# Fitting an antibody Fv to the helical face of an LprI family protein

The site on this lysozyme inhibitor LprI family protein from Roseobacteraceae posed a problem of mixed chemistry. Its helices placed greasy side chains beside acidic and basic ones, so an antibody Fv had to cover nonpolar surface without stranding a charge. All structures and outcomes here were computed, and none was tested by experiment.

Target sequence: MDGITGRQSASPALETAQKSWEAFRDAHCDFVGATFGGGSGTGIAILSCRITLTRDRVEALMDHAG

Starting Fv: VH: QVQLVQSGAEVKKTGSSVKVSCKASGYNFNDNKMHWVRQAPGQALEWMGHFDIKKDKTKYNDKFKGRVTLTVDRSMSTAYMELSSLRSEDTAMYYCKTEVLVFDYWGQGTMVTVSS VL: DIVMTQSPDSLAVSLGERATINCKSSQSPFLSKDRSLLTTWYQQKPGQPPKLLIYWLSHLYSGVPDRFSGSGSGTDFTLTISSLQAEDVAVYYCQNEDGYRRTFGQGTKVEIK

Computed backbone of the complex, before any changes:
Amino acid sequence: MDGITGRQSASPALETAQKSWEAFRDAHCDFVGATFGGGSGTGIAILSCRITLTRDRVEALMDHAG
Amino acid sequence: QVQLVQSGAEVKKTGSSVKVSCKASGYNFNDNKMHWVRQAPGQALEWMGHFDIKKDKTKYNDKFKGRVTLTVDRSMSTAYMELSSLRSEDTAMYYCKTEVLVFDYWGQGTMVTVSS
Amino acid sequence: DIVMTQSPDSLAVSLGERATINCKSSQSPFLSKDRSLLTTWYQQKPGQPPKLLIYWLSHLYSGVPDRFSGSGSGTDFTLTISSLQAEDVAVYYCQNEDGYRRTFGQGTKVEIK
């Protein structure tokens, strides 16, 4: 996998993986929201899910890039 | 409700160490991270490091280069930041902070004054 | 490490007028879409810890007046106070996440003109 600094060095595989991951994140967090059945805290639960997964994803990819 | 309560102000001499405590309540301490941020008088906020309590791992700002040690006491839901080999430029307000769900929570701050 | 640079360092605005604070990240374009979402704004008054205003780039924290708004993309971020009030006199900080790090801007002092 290319380094973290050059936009032209990012591989098509990483770009594809990231699109798939974003689709997973959004669908998974929608599922999490659905488990609240529209009850109190649903909006916060969805947003917390998205923030947490995004934070963890960025952290993991940044660790690999050094 | 989430609350972070820090230990009281400290006056220290150069070359000594200080250990600041941060007692947490109102959330699951063991599932979250505890960050430490300092602010010298009139200056910007500066991230010092964090303790990932769930993973039992620490990360530090390299600027402090081994002078900072972060620990926790899980049974007491308390985090500690120790800064060694104190210098006058370490005079600052020291904050603990955590991120629970979407929101940030900060301790009230602990003023550490370092003089010769 | 990324650097967050705010402009201006200080800003004097008349009551009821718009205040605009800019923040620029030195981060690379790697994952820039996702990383820009991890942008936070704080308000700090003397003797107090920072107070959360905006999280997730543009979401208003509970209890924060709707005259505050956040926006941006890539490496450029903006905090806007649409109609400055006396209680808005403070120092404002942007923050971005660089993996596990939390990197703060140098602050912008907002005063009444």

Residues were numbered sequentially along each chain, not by an antibody scheme. Each mutant was built on the current lead, the best design up to that point, and compared with it.

## 1. Light-chain p.Gly99Leu

Binding-wise, the p.Gly99Leu mutant was predicted to be severely impaired. Light-chain Gly99, in CDR-L3, had grazed target Val58, Glu59 and Met62, whereas the mutant could not be placed reliably. Leucine may have lacked room, or the loop may have needed a backbone shape peculiar to glycine. The starting design remained the current lead.

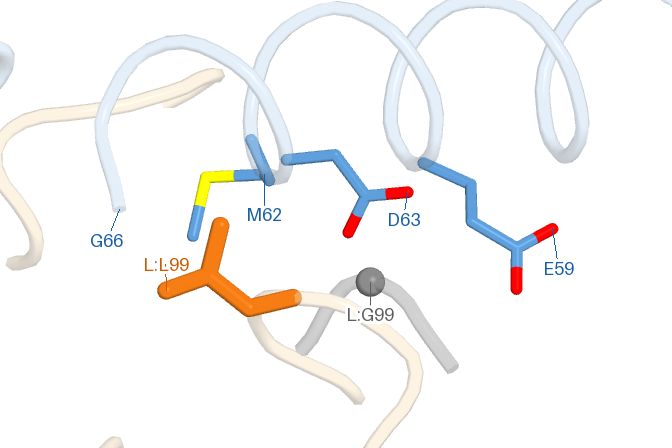
Light-chain p.Gly99Leu overlaid on the earlier pose near target Glu59 and Met62, with the old side chain gray, the new one orange and target residues blue. Dashes in these pictures mark polar contacts in a single prediction; the text goes by what most predictions agree on, which may be fewer bonds.

## 2. Heavy-chain p.Phe103Met

For p.Phe103Met against the target, the prediction was essentially no effect. Heavy-chain Phe103, in CDR-H3, had rested on target Ile44. Methionine found no lasting partner, and heavy-chain Leu101 left target Ser48, which suggested that these contacts contributed little. Phenylalanine was retained.

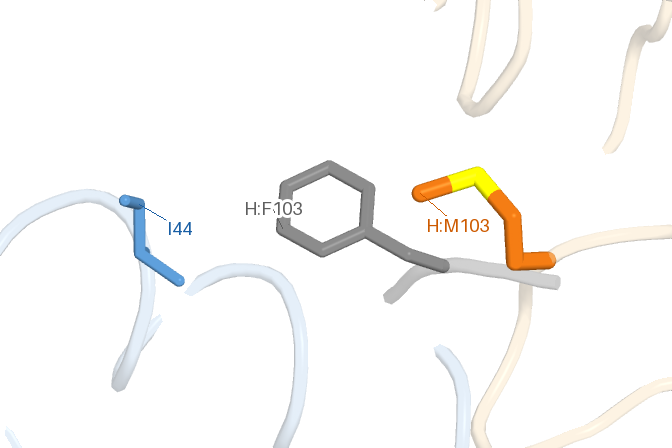
Heavy-chain p.Phe103Met beside target Ile44.

## 3. Light-chain p.Asp34Leu and p.Asp98Arg

There was reason to expect that p.Asp34Leu with p.Asp98Arg made binding stronger. Light-chain Asp34, in CDR-L1, had hydrogen-bonded to target Gln18 and formed a salt bridge with Arg25, but lay close to the like charge of Glu22. Leucine instead settled against target Trp21, Thr54, Arg57 and Val58. In CDR-L3, Arg98 lay along target Met62, which aspartate had only brushed.

Nonpolar burial and relief of repulsion plausibly outweighed the lost polar bonds, and also the loss of heavy-chain Val102 from target Ile51 and light-chain Leu31 from target Gln18. Neither mutation was tested alone, and both entered the current lead.

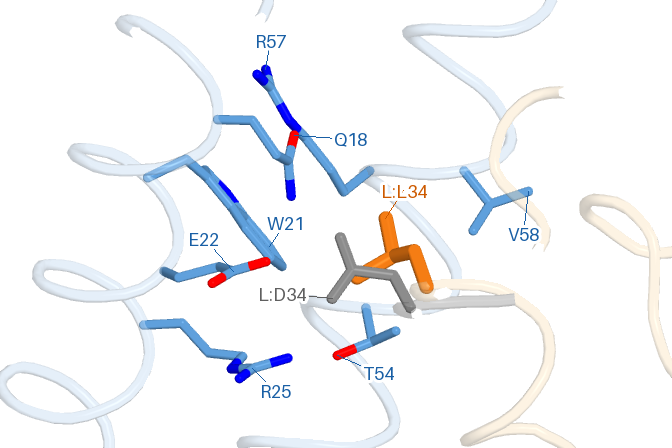
Light-chain p.Asp34Leu among target Gln18, Trp21, Glu22, Arg25, Thr54, Arg57 and Val58.

## 4. Light-chain p.Leu31Ser, p.Leu37Thr and p.Leu38Val

In predicted binding, the mutant carrying p.Leu31Ser, p.Leu37Thr and p.Leu38Val was greatly impaired. Among these CDR-L1 leucines, Leu31 had covered target Leu61, Leu37 had skimmed target Arg25, and Leu38 had leaned on target Thr54 and Arg55. No dependable complex emerged. Shortening all three probably removed too much nonpolar surface, and the set was discarded.

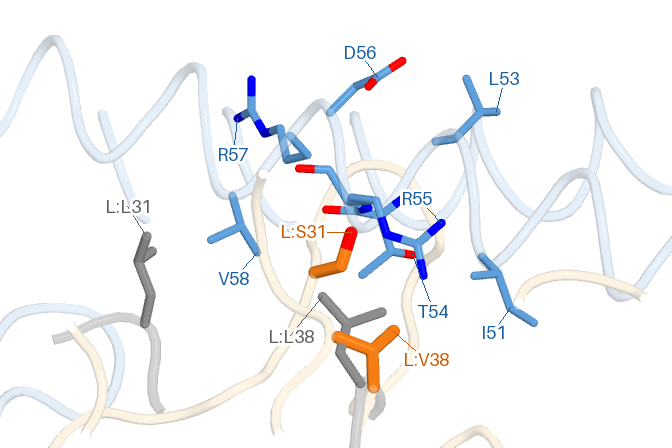
Light-chain p.Leu38Val and p.Leu31Ser overlaid on the earlier pose, with target Thr54, Arg55 and Val58.

## 5. Heavy-chain p.Leu101Asn with light-chain p.Phe30Asn and p.Leu34Arg

The computed effect of p.Leu101Asn, p.Phe30Asn and p.Leu34Arg was strongly unfavorable. Heavy-chain Leu101 had met target Ile44 and Ser48, light-chain Phe30 had covered target Ile4, Leu61, Met62 and Ala65, and light-chain Leu34 had occupied the patch by target Trp21. The mutant's placement was uncertain. Polar groups likely suited these largely greasy surfaces poorly, although no single mutation could be blamed. None was kept.

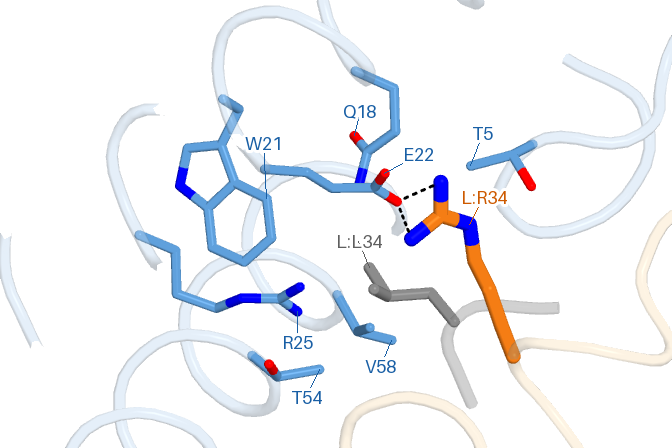
Light-chain p.Leu34Arg near target Trp21, Glu22, Arg25, Thr54 and Val58.

## 6. Heavy-chain p.Lys33Ile with light-chain p.Pro29His and p.His59Tyr

Together, p.Lys33Ile, p.Pro29His and p.His59Tyr were expected to make binding stronger. Heavy-chain Lys33 had already lost its initial salt bridge to target Glu59, and neither this position nor light-chain position 29 held a persistent contact before or after mutation. In CDR-L2, Tyr59 rested on target Leu47 as histidine had, while light-chain Phe30 let go of target Met62. These contacts did not explain the gain. All three mutations joined the current lead.

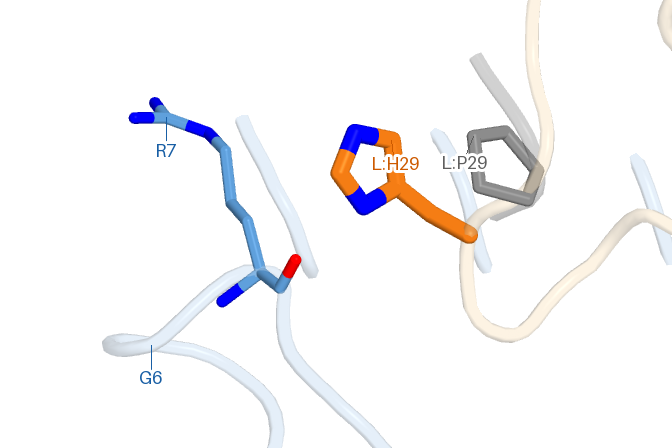
Light-chain p.Pro29His with target Gly6 and Arg7.

## 7. Heavy-chain p.Phe103Leu with light-chain p.Tyr55Lys and p.Arg98Lys

The mutant combining p.Phe103Leu, p.Tyr55Lys and p.Arg98Lys was modelled as impaired in binding. Heavy-chain Leu103 still reached target Ile44, and light-chain Lys98 still reached target Met62. Light-chain framework Tyr55 had spanned target Leu47 and Ile51, but lysine kept only Ile51 and brought a positive charge near target Arg55.

That repulsion was a plausible cause, though other contacts shifted too, including the loss of a salt bridge from heavy-chain Lys59 to target Glu59. The current lead stood.

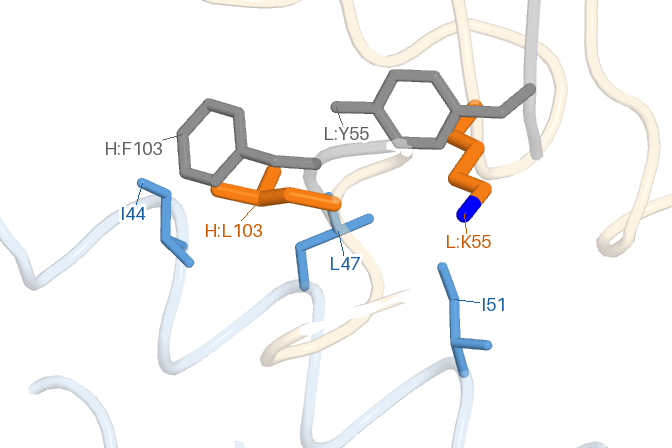
Light-chain p.Tyr55Lys and heavy-chain p.Phe103Leu with target Ile44, Leu47 and Ile51.

## 8. Light-chain p.Arg35Pro and p.Gly99Asp

Against the target, p.Arg35Pro with p.Gly99Asp was predicted to be highly unfavorable. Light-chain Arg35 had lain on target Val58, and Gly99 had sat at the fringe of target Arg55, Val58 and Glu59. The mutant yielded no trustworthy arrangement. Proline may have distorted CDR-L1, while aspartate added bulk and an acid near target Glu59. Both were dropped.

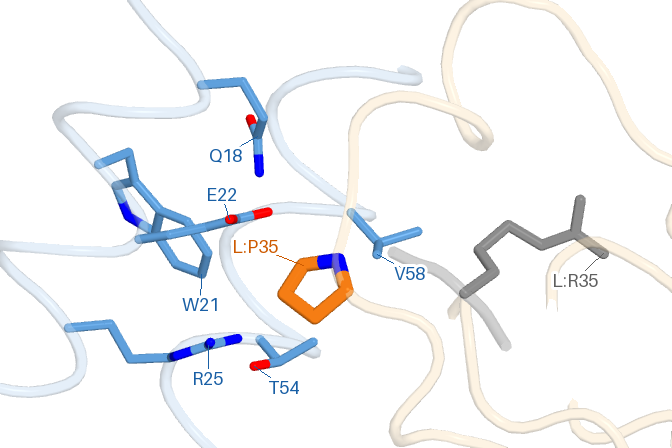
Light-chain p.Arg35Pro overlaid on the earlier pose, with target Trp21, Thr54 and Val58.

## 9. Light-chain p.Leu31Tyr

There was reason to expect that p.Leu31Tyr left binding neither stronger nor weaker. Tyrosine covered target Leu61 and Met62 just as leucine had in the current lead. This patch apparently accepted an aromatic ring without rewarding its extra size, and leucine stayed.

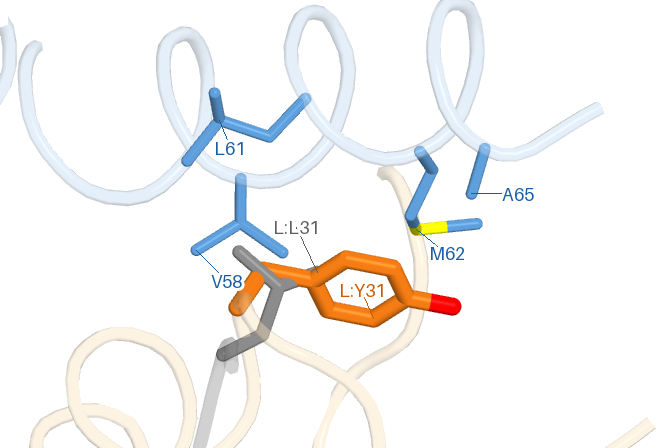
Light-chain p.Leu31Tyr near target Val58, Leu61, Met62 and Ala65.

## 10. Light-chain p.Tyr59Gly, p.Arg98Asp and p.Gly99Thr

Binding-wise, the mutant with p.Tyr59Gly, p.Arg98Asp and p.Gly99Thr was predicted to be badly impaired. It gave up the light-chain side chains that had met target Leu47 and Met62, and no credible binding geometry was found. Both earlier replacements of light-chain Gly99 had ended likewise, making threonine a suspect, although it was not isolated. The mutant was set aside.

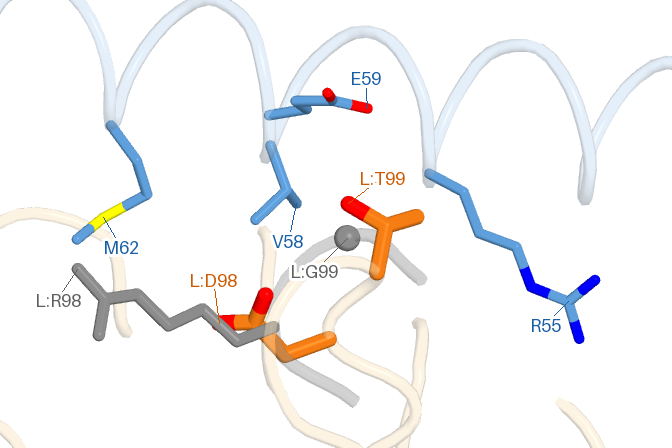
Light-chain p.Gly99Thr and p.Arg98Asp with target Arg55, Val58, Glu59 and Met62.

## 11. Light-chain p.Leu38Val and p.Tyr100Trp

The modelled effect of p.Leu38Val with p.Tyr100Trp was unfavorable. Valine fell away from target Thr54 and Arg55, which Leu38 had reached. In CDR-L3, Trp100 preserved tyrosine's hydrogen bond to target Asp56 and its contact with Arg55 and Glu59, adding contact with Thr52 and a backbone hydrogen bond to Glu59. Heavy-chain Lys55 also gained a salt bridge to target Asp56.

However, light-chain Leu34 slid from target Trp21 and Thr54 toward Gln18 and Leu61, and light-chain Leu31 left Leu61. Disturbed CDR-L1 packing may have outweighed the additions. Neither mutation was kept.

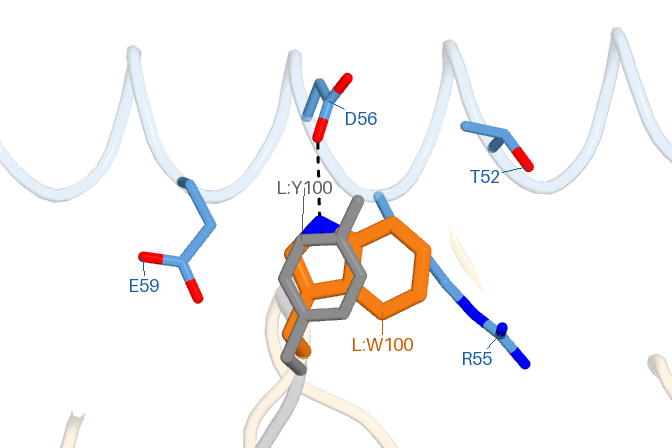
Light-chain p.Tyr100Trp with target Thr52, Arg55, Asp56 and Glu59.

## 12. Light-chain p.Tyr55Phe

With p.Tyr55Phe, binding was expected to be about as strong as before. Phenylalanine spanned target Leu47 and Ile51 as tyrosine had, implying that the ring did the work and the hydroxyl was dispensable. The current lead kept tyrosine.

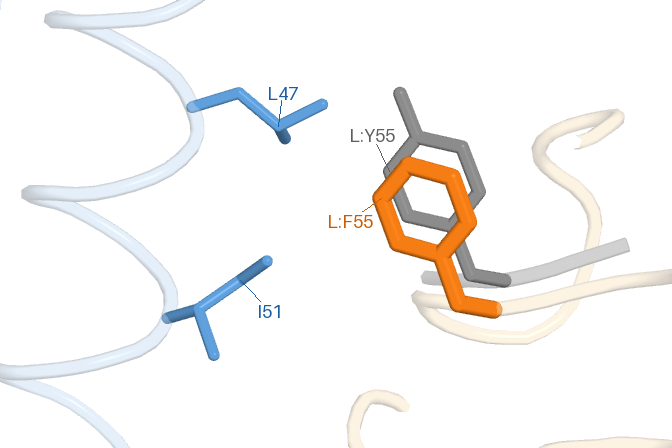
Light-chain p.Tyr55Phe against target Leu47 and Ile51.

## 13. Light-chain p.Tyr59Lys

In predicted binding, the p.Tyr59Lys mutant was essentially unchanged. Lysine maintained the contact with target Leu47, presumably through its methylene groups, so a ring seemed unnecessary here. The mutation was not carried forward.

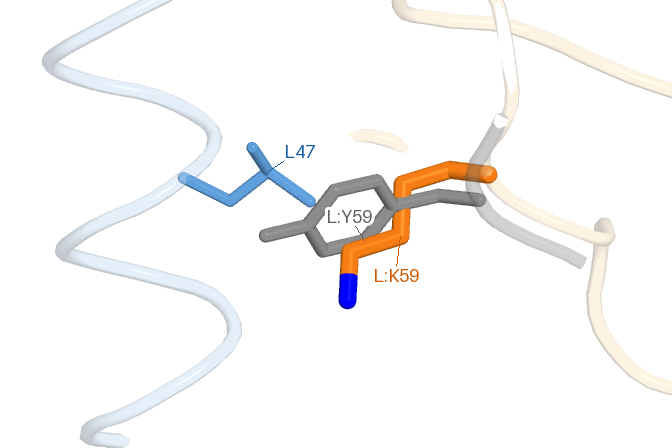
Light-chain p.Tyr59Lys beside target Leu47.

## 14. Light-chain p.Arg35Thr

For p.Arg35Thr against the target, the prediction was favorable. Threonine kept the contact that arginine had made with target Val58, and light-chain Lys33 regained a salt bridge to target Glu22 that had been present at the start. A compact, uncharged side chain may have fitted this nonpolar spot more economically or helped CDR-L1 settle. This mutant became the current lead.

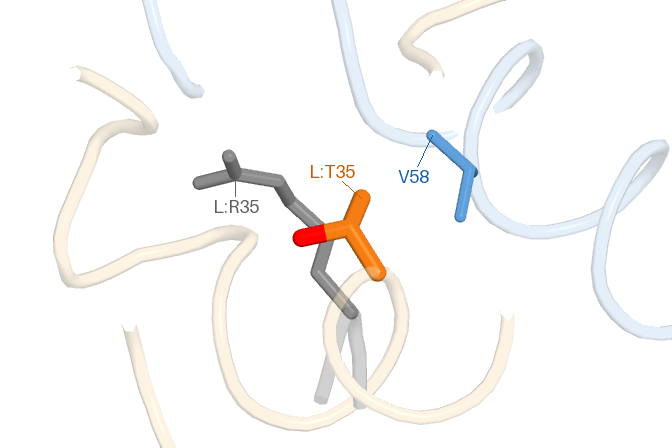
Light-chain p.Arg35Thr against target Val58.

## 15. Light-chain p.Leu31Arg, p.Leu37Tyr and p.Tyr55Phe

There was reason to expect that p.Leu31Arg, p.Leu37Tyr and p.Tyr55Phe together made binding weaker. Leu31 had covered target Leu61 and Ala65, but arginine only brushed Met62. Tyr37 lost leucine's faint contact with target Arg25, while Phe55 held target Leu47 and Ile51. Light-chain Phe30 also left target Leu61, and the bridge from light-chain Lys33 to target Glu22 broke.

Since p.Tyr55Phe alone had been neutral, the CDR-L1 mutations were the likelier cause, perhaps by uncovering target Leu61. The set was rejected.

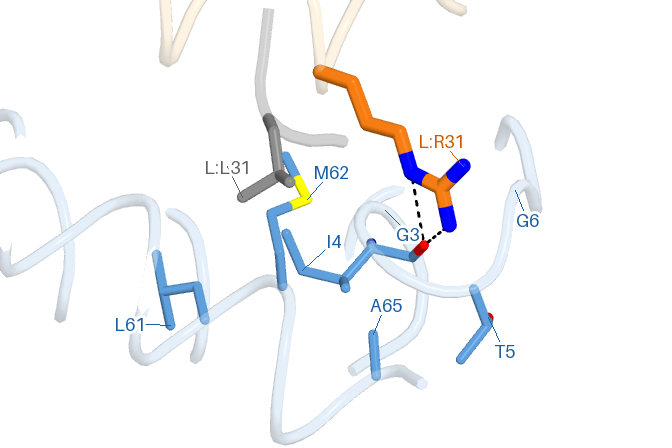
Light-chain p.Leu31Arg near target Ile4, Leu61, Met62 and Ala65.

## 16. Light-chain p.Tyr55Phe

Made alone on the lead carrying light-chain Thr35, p.Tyr55Phe left predicted binding about unchanged. The ring again covered target Leu47 and Ile51. The salt bridge from light-chain Lys33 to target Glu22 vanished without evident cost, casting doubt on it as the source of the gain in mutant 14. Tyrosine stayed.

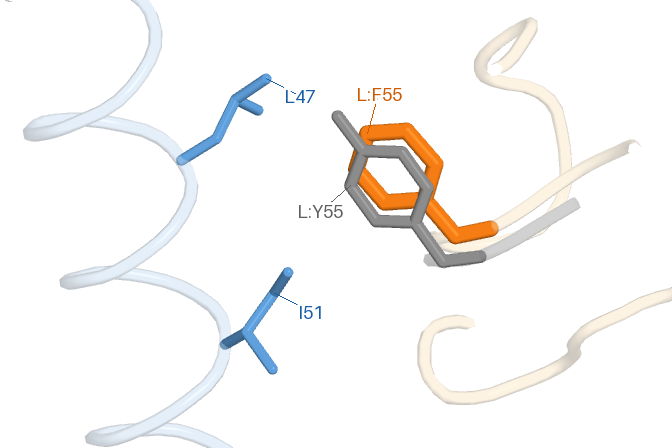
Light-chain p.Tyr55Phe with target Leu47 and Ile51.

## 17. Heavy-chain p.Glu99His with light-chain p.Tyr59Ala

The computed effect of p.Glu99His with p.Tyr59Ala was markedly unfavorable. Heavy-chain Glu99, in CDR-H3, had formed a salt bridge with target Arg55, whereas histidine offered only a hydrogen bond and close contact. Light-chain Ala59 no longer reached target Leu47. Light-chain Glu97 also lost its packing against target Arg55, and light-chain Leu34 left target Arg57, though light-chain Leu31 gained target Met62. Lost charge pairing and lost nonpolar cover could both have contributed. Neither mutation was adopted.

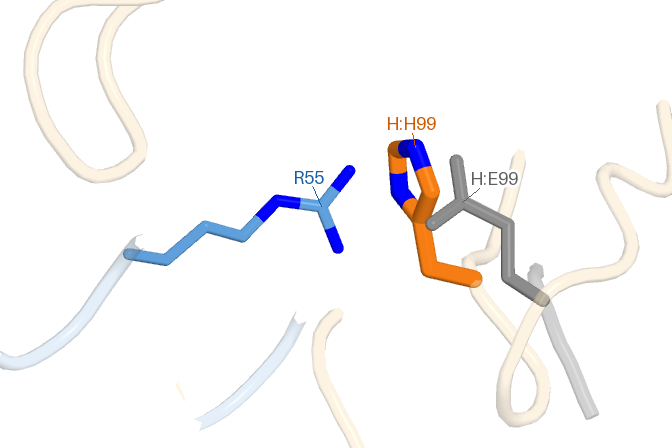
Heavy-chain p.Glu99His beside target Arg55.

## 18. Heavy-chain p.Phe103Trp with light-chain p.Ser28Ala and p.Thr35Ser

Binding with p.Phe103Trp, p.Ser28Ala and p.Thr35Ser was expected to be neither stronger nor weaker. Heavy-chain Trp103 stayed on target Ile44, light-chain position 28 still had no stable partner, and light-chain Ser35 merely grazed target Val58. The salt bridges from heavy-chain Glu99 to target Arg55 and light-chain Lys33 to target Glu22 both disappeared, so neither seemed indispensable. The current lead was unchanged.

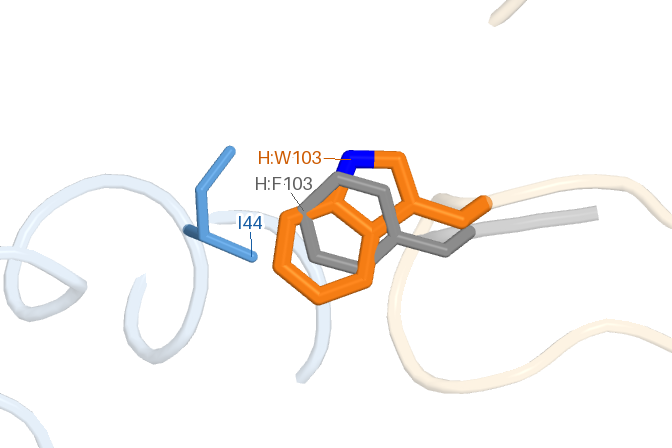
Heavy-chain p.Phe103Trp against target Ile44.

## The resulting design

Mutant 14 was the best overall, predicted to bind far better than the starting Fv, with moderate confidence in its modelled interface. It carried heavy-chain p.Lys33Ile and light-chain p.Pro29His, p.Asp34Leu, p.Arg35Thr, p.His59Tyr and p.Asp98Arg.

Final Fv: VH: QVQLVQSGAEVKKTGSSVKVSCKASGYNFNDNIMHWVRQAPGQALEWMGHFDIKKDKTKYNDKFKGRVTLTVDRSMSTAYMELSSLRSEDTAMYYCKTEVLVFDYWGQGTMVTVSS VL: DIVMTQSPDSLAVSLGERATINCKSSQSHFLSKLTSLLTTWYQQKPGQPPKLLIYWLSYLYSGVPDRFSGSGSGTDFTLTISSLQAEDVAVYYCQNERGYRRTFGQGTKVEIK

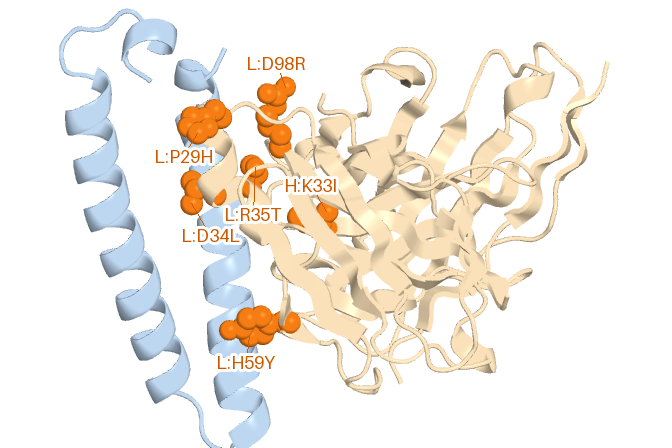
The whole final complex, with the target pale blue, the binder pale orange and side chains that differ from the start as orange spheres.

## What the predictions favored

The predictions favored broad nonpolar cover from the light chain: Phe30 and a leucine or tyrosine at 31 over target Leu61, Leu34 by target Trp21 and Val58, a compact Thr35 on target Val58, and a full-length Leu38 at target Thr54 and Arg55. Around target Leu47 and Ile51, light-chain Trp56 was joined by an aromatic ring at 55 and a side chain long enough to reach Leu47 at 59. Heavy-chain Leu101, Val102 and Phe103 covered target Ile44, with position 103 proving tolerant.

Among the polar contacts, the favored design paired target Arg55 with heavy-chain Glu99 and light-chain Glu97, target Glu59 with heavy-chain Lys59, and target Asp56 with light-chain Tyr100. Light-chain Arg98 lay along target Met62.

The clearest change to avoid was replacing light-chain Gly99. On the less direct evidence of combined mutations, the predictions also disfavored shortening the CDR-L1 leucines, putting polar groups on the greasy patches, trimming light-chain position 59 to alanine or glycine, and adding positive charge or removing an acid near target Arg55.